# An antibody Fv against a death-on-curing family toxin

This site asks a binder to do several kinds of chemistry at once. Leucine, isoleucine and phenylalanine side chains lie on a mostly helical surface, with glutamates on one flank and arginines and a lysine on the other. An antibody has to cover the nonpolar parts without burying a charge that has no partner. The target is a type II toxin-antitoxin system toxin of the death-on-curing family, from Cytophagales.

Target sequence (possibly one domain of the protein): MITYQEALEIHQTLLEAFGGASGVREEGLLQSALDRPFAGFGESEFYKTPAEKAGAILESVVKNYPFVDGNKRTGYVLMRLLLRQFGADLQATQDEKYDFVISVASGQIAFPKIAAWIQNKLIAKGAR

Starting Fv: VH: EVKLLESGPGLVQPSQTLSLTCTVSGFSFKSSGFSWVRQPPGKGLEWIAAIYIEGNTEYNSALKSRLSINRDTSKSQVFLKMNSLQTEDTAIYFCTRSSVSTLSFYWGPGTMVTVSS VL: DIQMTQSPPSLSASLGDKVTITCQASQDVELFLAWYQQKPGKAPRQLIRYATVLDLGTPSRFSGSGSGRDFSFSISNVASEDIASYYCLQDWGPPTFGAGTKLEIK

Structure prediction before any mutation:
């Protein structure tokens, strides 16, 4: 699980590298996005696979805009960091990444297609 | 309060199999991956194996043919087996929560394994 | 495998000095690099993650920089409690440590 503090530090690192305004726009939305991948009841999780969990955090960050700026880039990196906790990562070109994130942020693809895209790009971490 | 505690045989003979146990408390065992790291006396750190949240594994390529990492989630334990021990396998063996992408500051104190006739 | 070339293997410093340790990866590891401190007889402690981010409880006189293949770790205002060995670790692929740097105080 990615913690609130880790997400803030990752966001700040990405702003320093790529520019943008600092700050969290809505703290509750950020915490909700970080909690979503592991949401469930008792031992039953709503998002069962790494790809589904990764899709959940990506969708929440890029659609709900918890940060003032850099939500698309931060959402993609947080998704990757979550996958890496499962020993996985993504293999995609820059254009594929861009098109995918835009499609998620705009609502052009529903969650099942988000999870499917991630599953299709999934590799063992360090395999590329 | 998160704690990891390694236990093992201490002294083993060459060609035998090492069995180590890491017992974890103070955190949800299922929400984390784990690694084994070893350190020969007077030498540097060497990562040797990991088990990730889904139970998938990763091994140091030089040692892979001799290693097996497993877990028992009901007991909150992680296990390491190493076959065909040699004197070069003498080291302190540490259990740690895996991944640099998380707060990976939970390490066990280590357990010394001496491989000697 | 990704090799981490760490230098120097040892350092001798006076109290108050600034010291710098480097690690070079054999291939691009992006930001997936950490720095560890190990005091004699103790388990390692992670000081820095994601190449630059200080872990909780790491004094601000410690710093990390770099990305890709070339990374640096610095201690400003070296203190006696900094006597330790220091290791980089990449986790882009299967984790590998640098060979370590032993810091001594004159």

All structures and changes in binding described here are predictions, not measurements. Binder residues carry H: for the heavy chain or L: for the light chain, and target residues have no prefix. Numbering is sequential along each chain.

In the starting model, CDR-H2 gathers around Phe86, CDR-L2 lies against Glu9 and Ile10, and CDR-L3 hydrogen-bonds to Arg84, Lys125 and Gly126. Salt bridges join L:Glu30 to Arg80, L:Arg49 to Glu9, and both L:Asp91 and H:Glu58 to Lys125. Each candidate is built on the best design so far and compared with it.

## The edge of CDR-L2

The first candidate, L:T52I, performs about as well as the starting design in silico. The threonine only grazes Thr13, whereas the larger, nonpolar isoleucine rests against it. A small patch at the rim of the interface may simply be worth little, and the substitution is not kept.

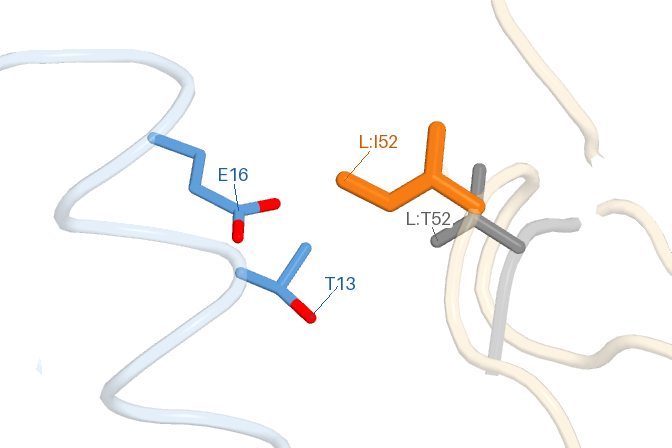
L:T52I near Thr13 and Glu16, with the old side chain in gray, the new one in orange and target residues in blue. Here and below, any dashes link polar atoms that lie close in one sampled model; a bond that most other predictions lack is treated as absent in the text.

L:L54N, further along the same loop, also leaves predicted binding essentially unchanged. The leucine makes only glancing contact with Glu9, and the asparagine has no lasting partner on the target. With so little contact to lose, the position seems indifferent to this swap from nonpolar to polar. The leucine stays.

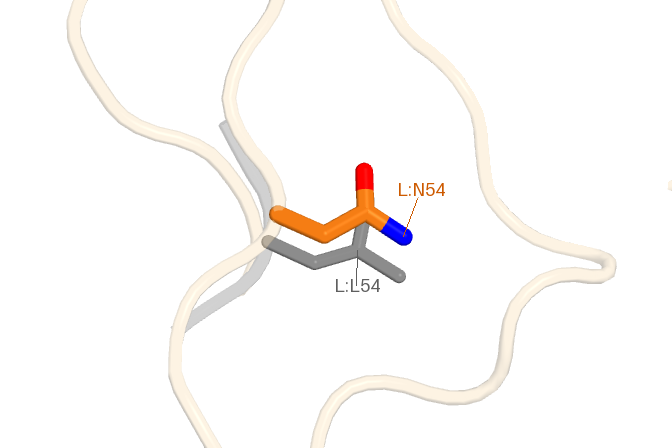
L:L54N, with no target residue near enough to be shown.

## CDR-H3 and the target's C-terminal end

A candidate combining H:S101D in CDR-H3 with L:G93N in CDR-L3 underperforms in silico. H:Ser101 skims Leu81 and Gln85, while the aspartate skims only Gln85 and brings a charge to a partly nonpolar neighborhood. L:Gly93 forms a backbone hydrogen bond to Lys125, which the asparagine gives up as it leans on Gly126. The backbone bond from L:Trp92 to Arg84 also disappears. Glycine may permit a loop shape that supports these bonds, but either substitution could be responsible, and both are dropped.

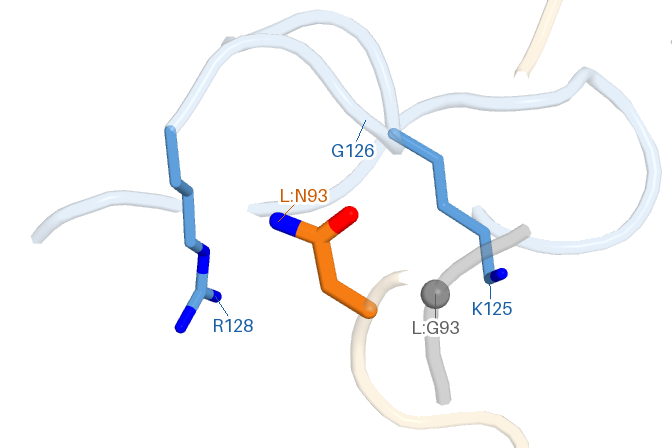
L:G93N beside Lys125, Gly126 and Arg128.

H:E58D, in CDR-H2, outperforms the starting design in silico. The glutamate's salt bridge with Lys125 gives way to a hydrogen bond between the shorter aspartate and the backbone of Gly126. CDR-L3 adjusts too: L:Trp92 leaves Gly126 and gains a backbone hydrogen bond to Arg128, while L:Pro94 settles against both residues. The shorter acid plausibly lets the target's tail fit more closely, enough to repay the lost ion pair. This becomes the best design so far.

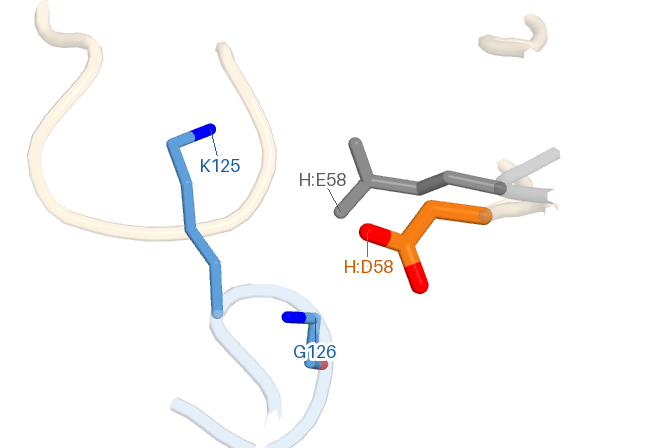
H:E58D next to Lys125 and Gly126.

With H:V100A in CDR-H3, the next candidate underperforms in silico. The valine has no persistent target contact at this stage, and the alanine merely brushes Ile2, Glu6, Leu81 and Gln85, so the contacts do not explain the result. The branched side chain might help to shape the loop. Valine is retained.

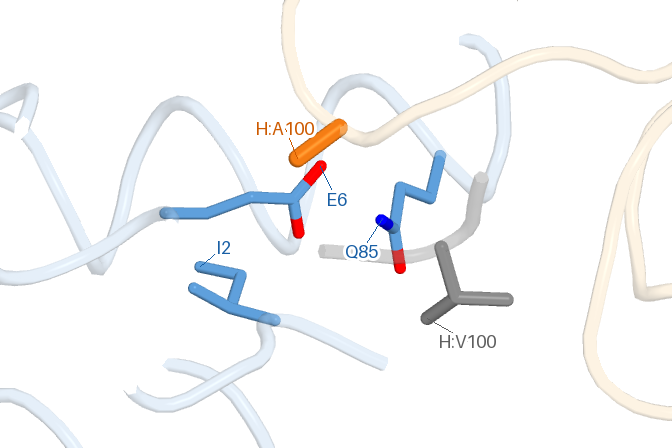
H:V100A near Ile2, Glu6 and Gln85, with the earlier binder superimposed on the new pose.

## CDR-H2 and CDR-L3

Pairing H:Y52H with H:D58K, both in CDR-H2, gives a candidate that underperforms by a wide margin in silico. Beforehand, H:Tyr52 lies against Phe86 and Gly87, and H:Asp58 bonds to the Gly126 backbone. Afterwards, the binder cannot be placed on the target with confidence, so no new contacts can be described. Histidine offers a smaller, more polar ring, and lysine reverses a charge near the positive Lys125. Either could be harmful, and neither is kept.

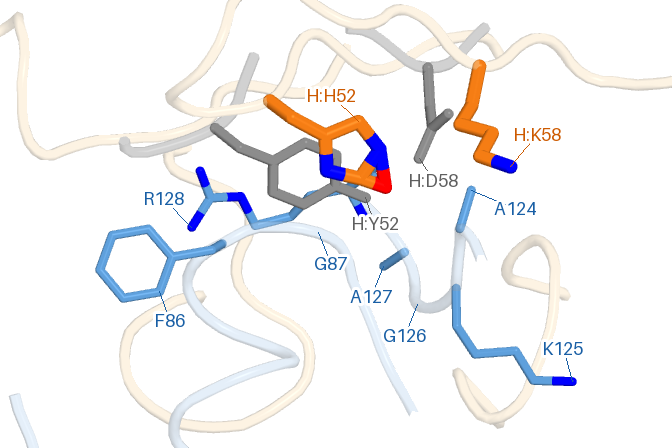
H:Y52H and H:D58K, shown with Phe86, Gly87 and the stretch from Ala124 to Arg128.

L:W92Y, in CDR-L3, is on a par with the best design so far in silico. Like the tryptophan, the tyrosine lies against Arg128 and makes a backbone hydrogen bond to Arg84, although the backbone bond to Arg128 is lost. Either aromatic ring appears to be an adequate surface for the arginine. The substitution is not adopted from this candidate.

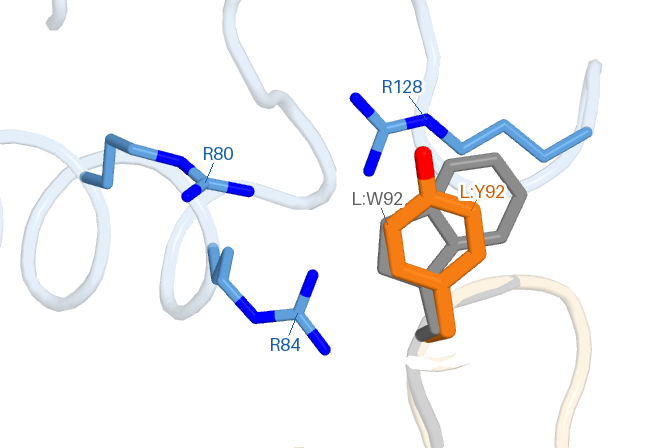
L:W92Y among Arg80, Arg84 and Arg128.

The same L:W92Y together with H:N56V in CDR-H2 outperforms the best design so far in silico. H:Asn56 hydrogen-bonds to the backbone of Phe86, whereas the valine only lightly touches Phe86 and Gly87. L:Tyr92 keeps the backbone bond to Arg84 and the packing on Arg128, and now hydrogen-bonds to Arg128 as well.

Several neighbors shift. H:Tyr52 extends its contact to Gln85, H:Ile53 forms a backbone-to-backbone hydrogen bond with Gln85, and H:Val100 reaches Glu6. Meanwhile, H:Asp58 loses its bond to Gly126, and L:Pro94 leaves Arg128. Since L:W92Y alone makes no clear difference, H:N56V appears to tip the balance, by itself or in concert with the tyrosine. Releasing the asparagine's bond may let CDR-H2 seat better around Gln85. Both substitutions are carried forward.

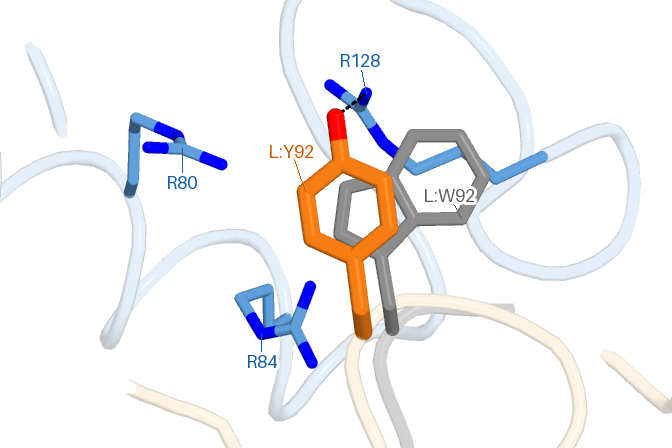
L:W92Y in the candidate that also carries H:N56V, with Arg80, Arg84 and Arg128.

## The helical face and the Phe86 patch

In silico, L:Y50I in CDR-L2 neither outperforms nor underperforms the best design so far. The tyrosine rests on Ile10, the isoleucine rests on Thr13 instead, and H:Val100 picks up Leu81. This looks like an even exchange of packing, suggesting that a ring is not essential here. The tyrosine remains.

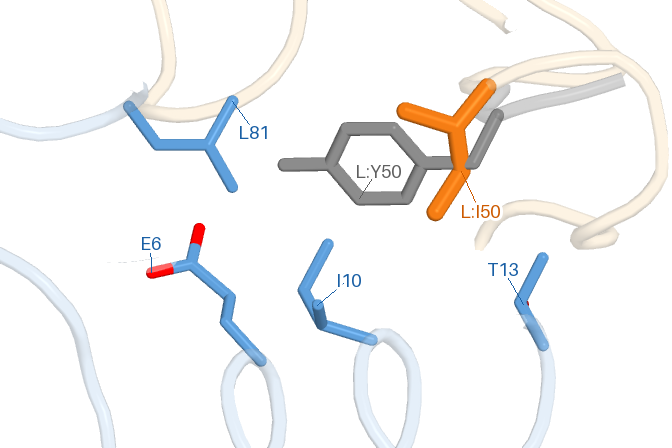
L:Y50I with Glu6, Ile10, Thr13 and Leu81.

H:Y52L combined with L:Y50R underperforms heavily in silico. The binder takes a different pose, in which H:Leu52 has no stable contact to replace the tyrosine's coverage of Gln85, Phe86 and Gly87. L:Arg50 gives up the contact with Ile10, forms a salt bridge with Glu6 and lies against Leu81. Leucine may be a poor stand-in for a flat ring, or the arginine may pull the binder out of register. The pair is discarded.

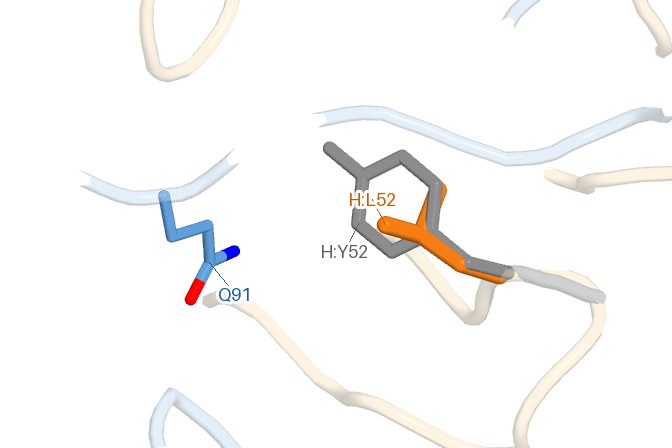
H:Y52L near the target's Gln91, with the earlier binder superimposed on the new pose.

The candidate carrying H:Y52S and the framework substitution L:R49T also underperforms severely in silico. Serine is too small to span Gln85, Phe86 and Gly87 as the tyrosine does, and threonine cannot reproduce the salt bridge between L:Arg49 and Glu9. No reliable pose emerges. Supports on both chains are removed at once, so their contributions cannot be separated, and both original residues stay.

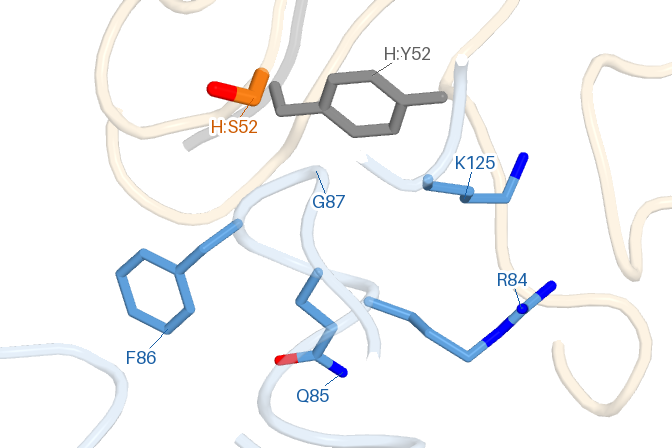
H:Y52S superimposed on the earlier design's pose, with Arg84, Gln85, Phe86, Gly87 and Lys125.

H:S101L in CDR-H3 plus L:V53I in CDR-L2 outperforms the best design so far in silico. Where the serine hardly reaches Leu81, the leucine nestles against both Ile10 and Leu81. L:Ile53 lies on Glu9 as the valine does, and L:Tyr50 moves from Ile10 to Thr13. Covering two nonpolar target residues with leucine is an appealing explanation, and it fits the earlier setback with aspartate at this position. Neither substitution is tested alone, however, so the credit belongs to the pair. Both are kept.

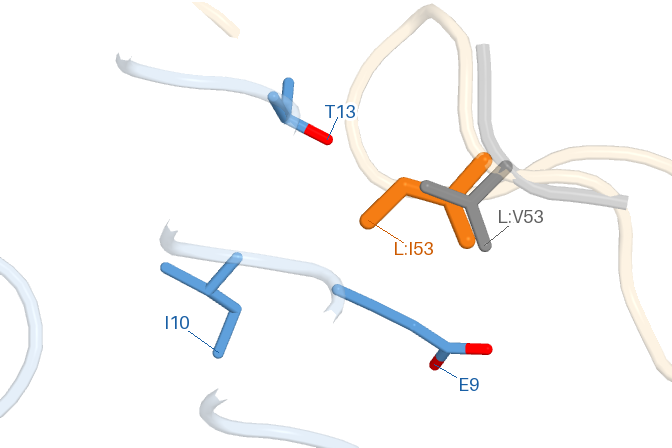
L:V53I beside Glu9, Ile10 and Thr13.

Introducing H:Y52R in CDR-H2 and H:S99R in CDR-H3 makes the candidate underperform sharply in silico. By now H:Tyr52 covers Gln85, Phe86, Gly87 and Lys125, and hydrogen-bonds to the lysine. The arginine retains only Gln85 and puts a positive charge close to Lys125. H:Arg99 forms a salt bridge with Glu6, where the serine just grazes Gln85. Lost packing and charge repulsion probably outweigh that bridge, and neither substitution is kept.

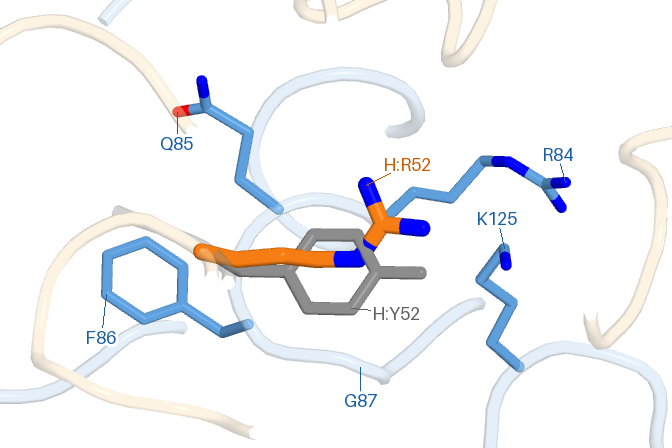
H:Y52R with Arg84, Gln85, Phe86, Gly87 and Lys125, showing the earlier binder superimposed on the new pose.

H:E54F in CDR-H2 with L:F32L in CDR-L1 underperforms in silico. H:Phe54 keeps the glutamate's contact with Phe86 and adds Pro50 and Lys53. L:Leu32 still meets Arg84 but loses the ring's contact with Leu81, and L:Pro94 comes away from Gly126. Uncovering Leu81 may cost more than the extra packing at the rim returns, though removing the acid could also matter. Both are left out.

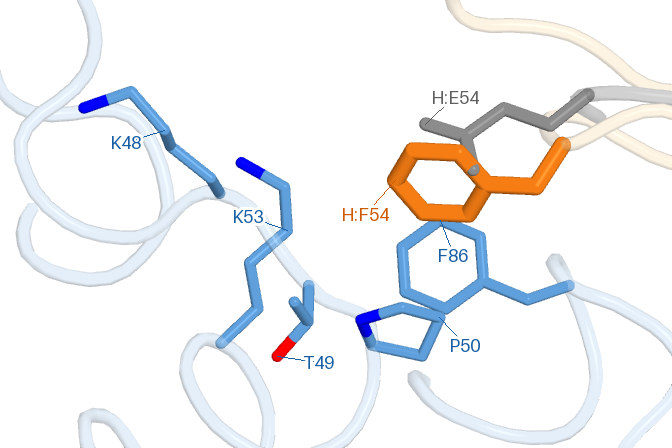
H:E54F with Lys48, Thr49, Pro50, Lys53 and Phe86.

## The assembled interface

The best design overall carries H:N56V, H:E58D, H:S101L, L:V53I and L:W92Y. It far outperforms the starting design in silico, and its interface is predicted with confidence.

Final Fv: VH: EVKLLESGPGLVQPSQTLSLTCTVSGFSFKSSGFSWVRQPPGKGLEWIAAIYIEGVTDYNSALKSRLSINRDTSKSQVFLKMNSLQTEDTAIYFCTRSSVLTLSFYWGPGTMVTVSS VL: DIQMTQSPPSLSASLGDKVTITCQASQDVELFLAWYQQKPGKAPRQLIRYATILDLGTPSRFSGSGSGRDFSFSISNVASEDIASYYCLQDYGPPTFGAGTKLEIK

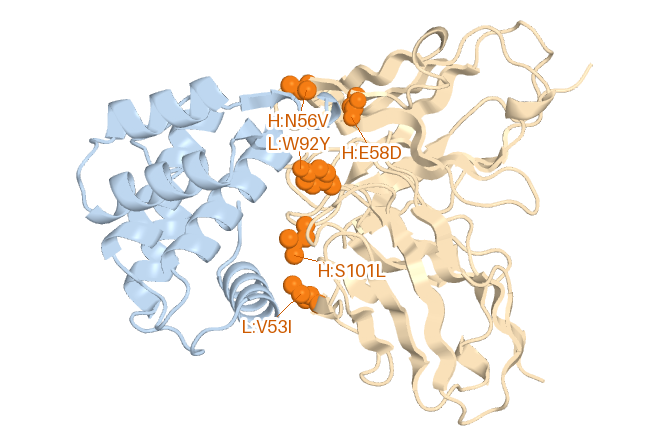
The final complex, with the target in pale blue, the binder in pale orange and the side chains that differ from the start as orange spheres.

## What the target wants

The predictions favor tyrosine at H:52, spread over Gln85, Phe86 and Gly87 and bonded to Lys125. Every candidate that replaces it fares far worse, although each also carries a second substitution. Beside it, H:Ile53 holds Gln85 and Phe86, and the better models have valine at H:56 and the shorter acid, aspartate, at H:58.

On the helical face, the models favor nonpolar cover for Ile10 and Leu81, supplied by H:Leu101 and L:Phe32, with valine preferred to alanine at H:100. Around it, L:Arg49 pairs with Glu9, L:Glu30 with Arg80, and L:Asp91 with Arg84 and Lys125. CDR-L3 adds backbone hydrogen bonds, with an aromatic residue at L:92 against Arg128 and glycine at L:93. The CDR-L2 positions L:50, L:52 and L:54 tolerate the single substitutions tried.

The predictions argue against positive charge near Lys125, an acid near Leu81, and giving up aromatic packing on Phe86 or Leu81. They also discourage judging a design by its salt bridges: candidates that gain one with Glu6 still fare far worse, while one that gives up a bridge to Lys125 improves.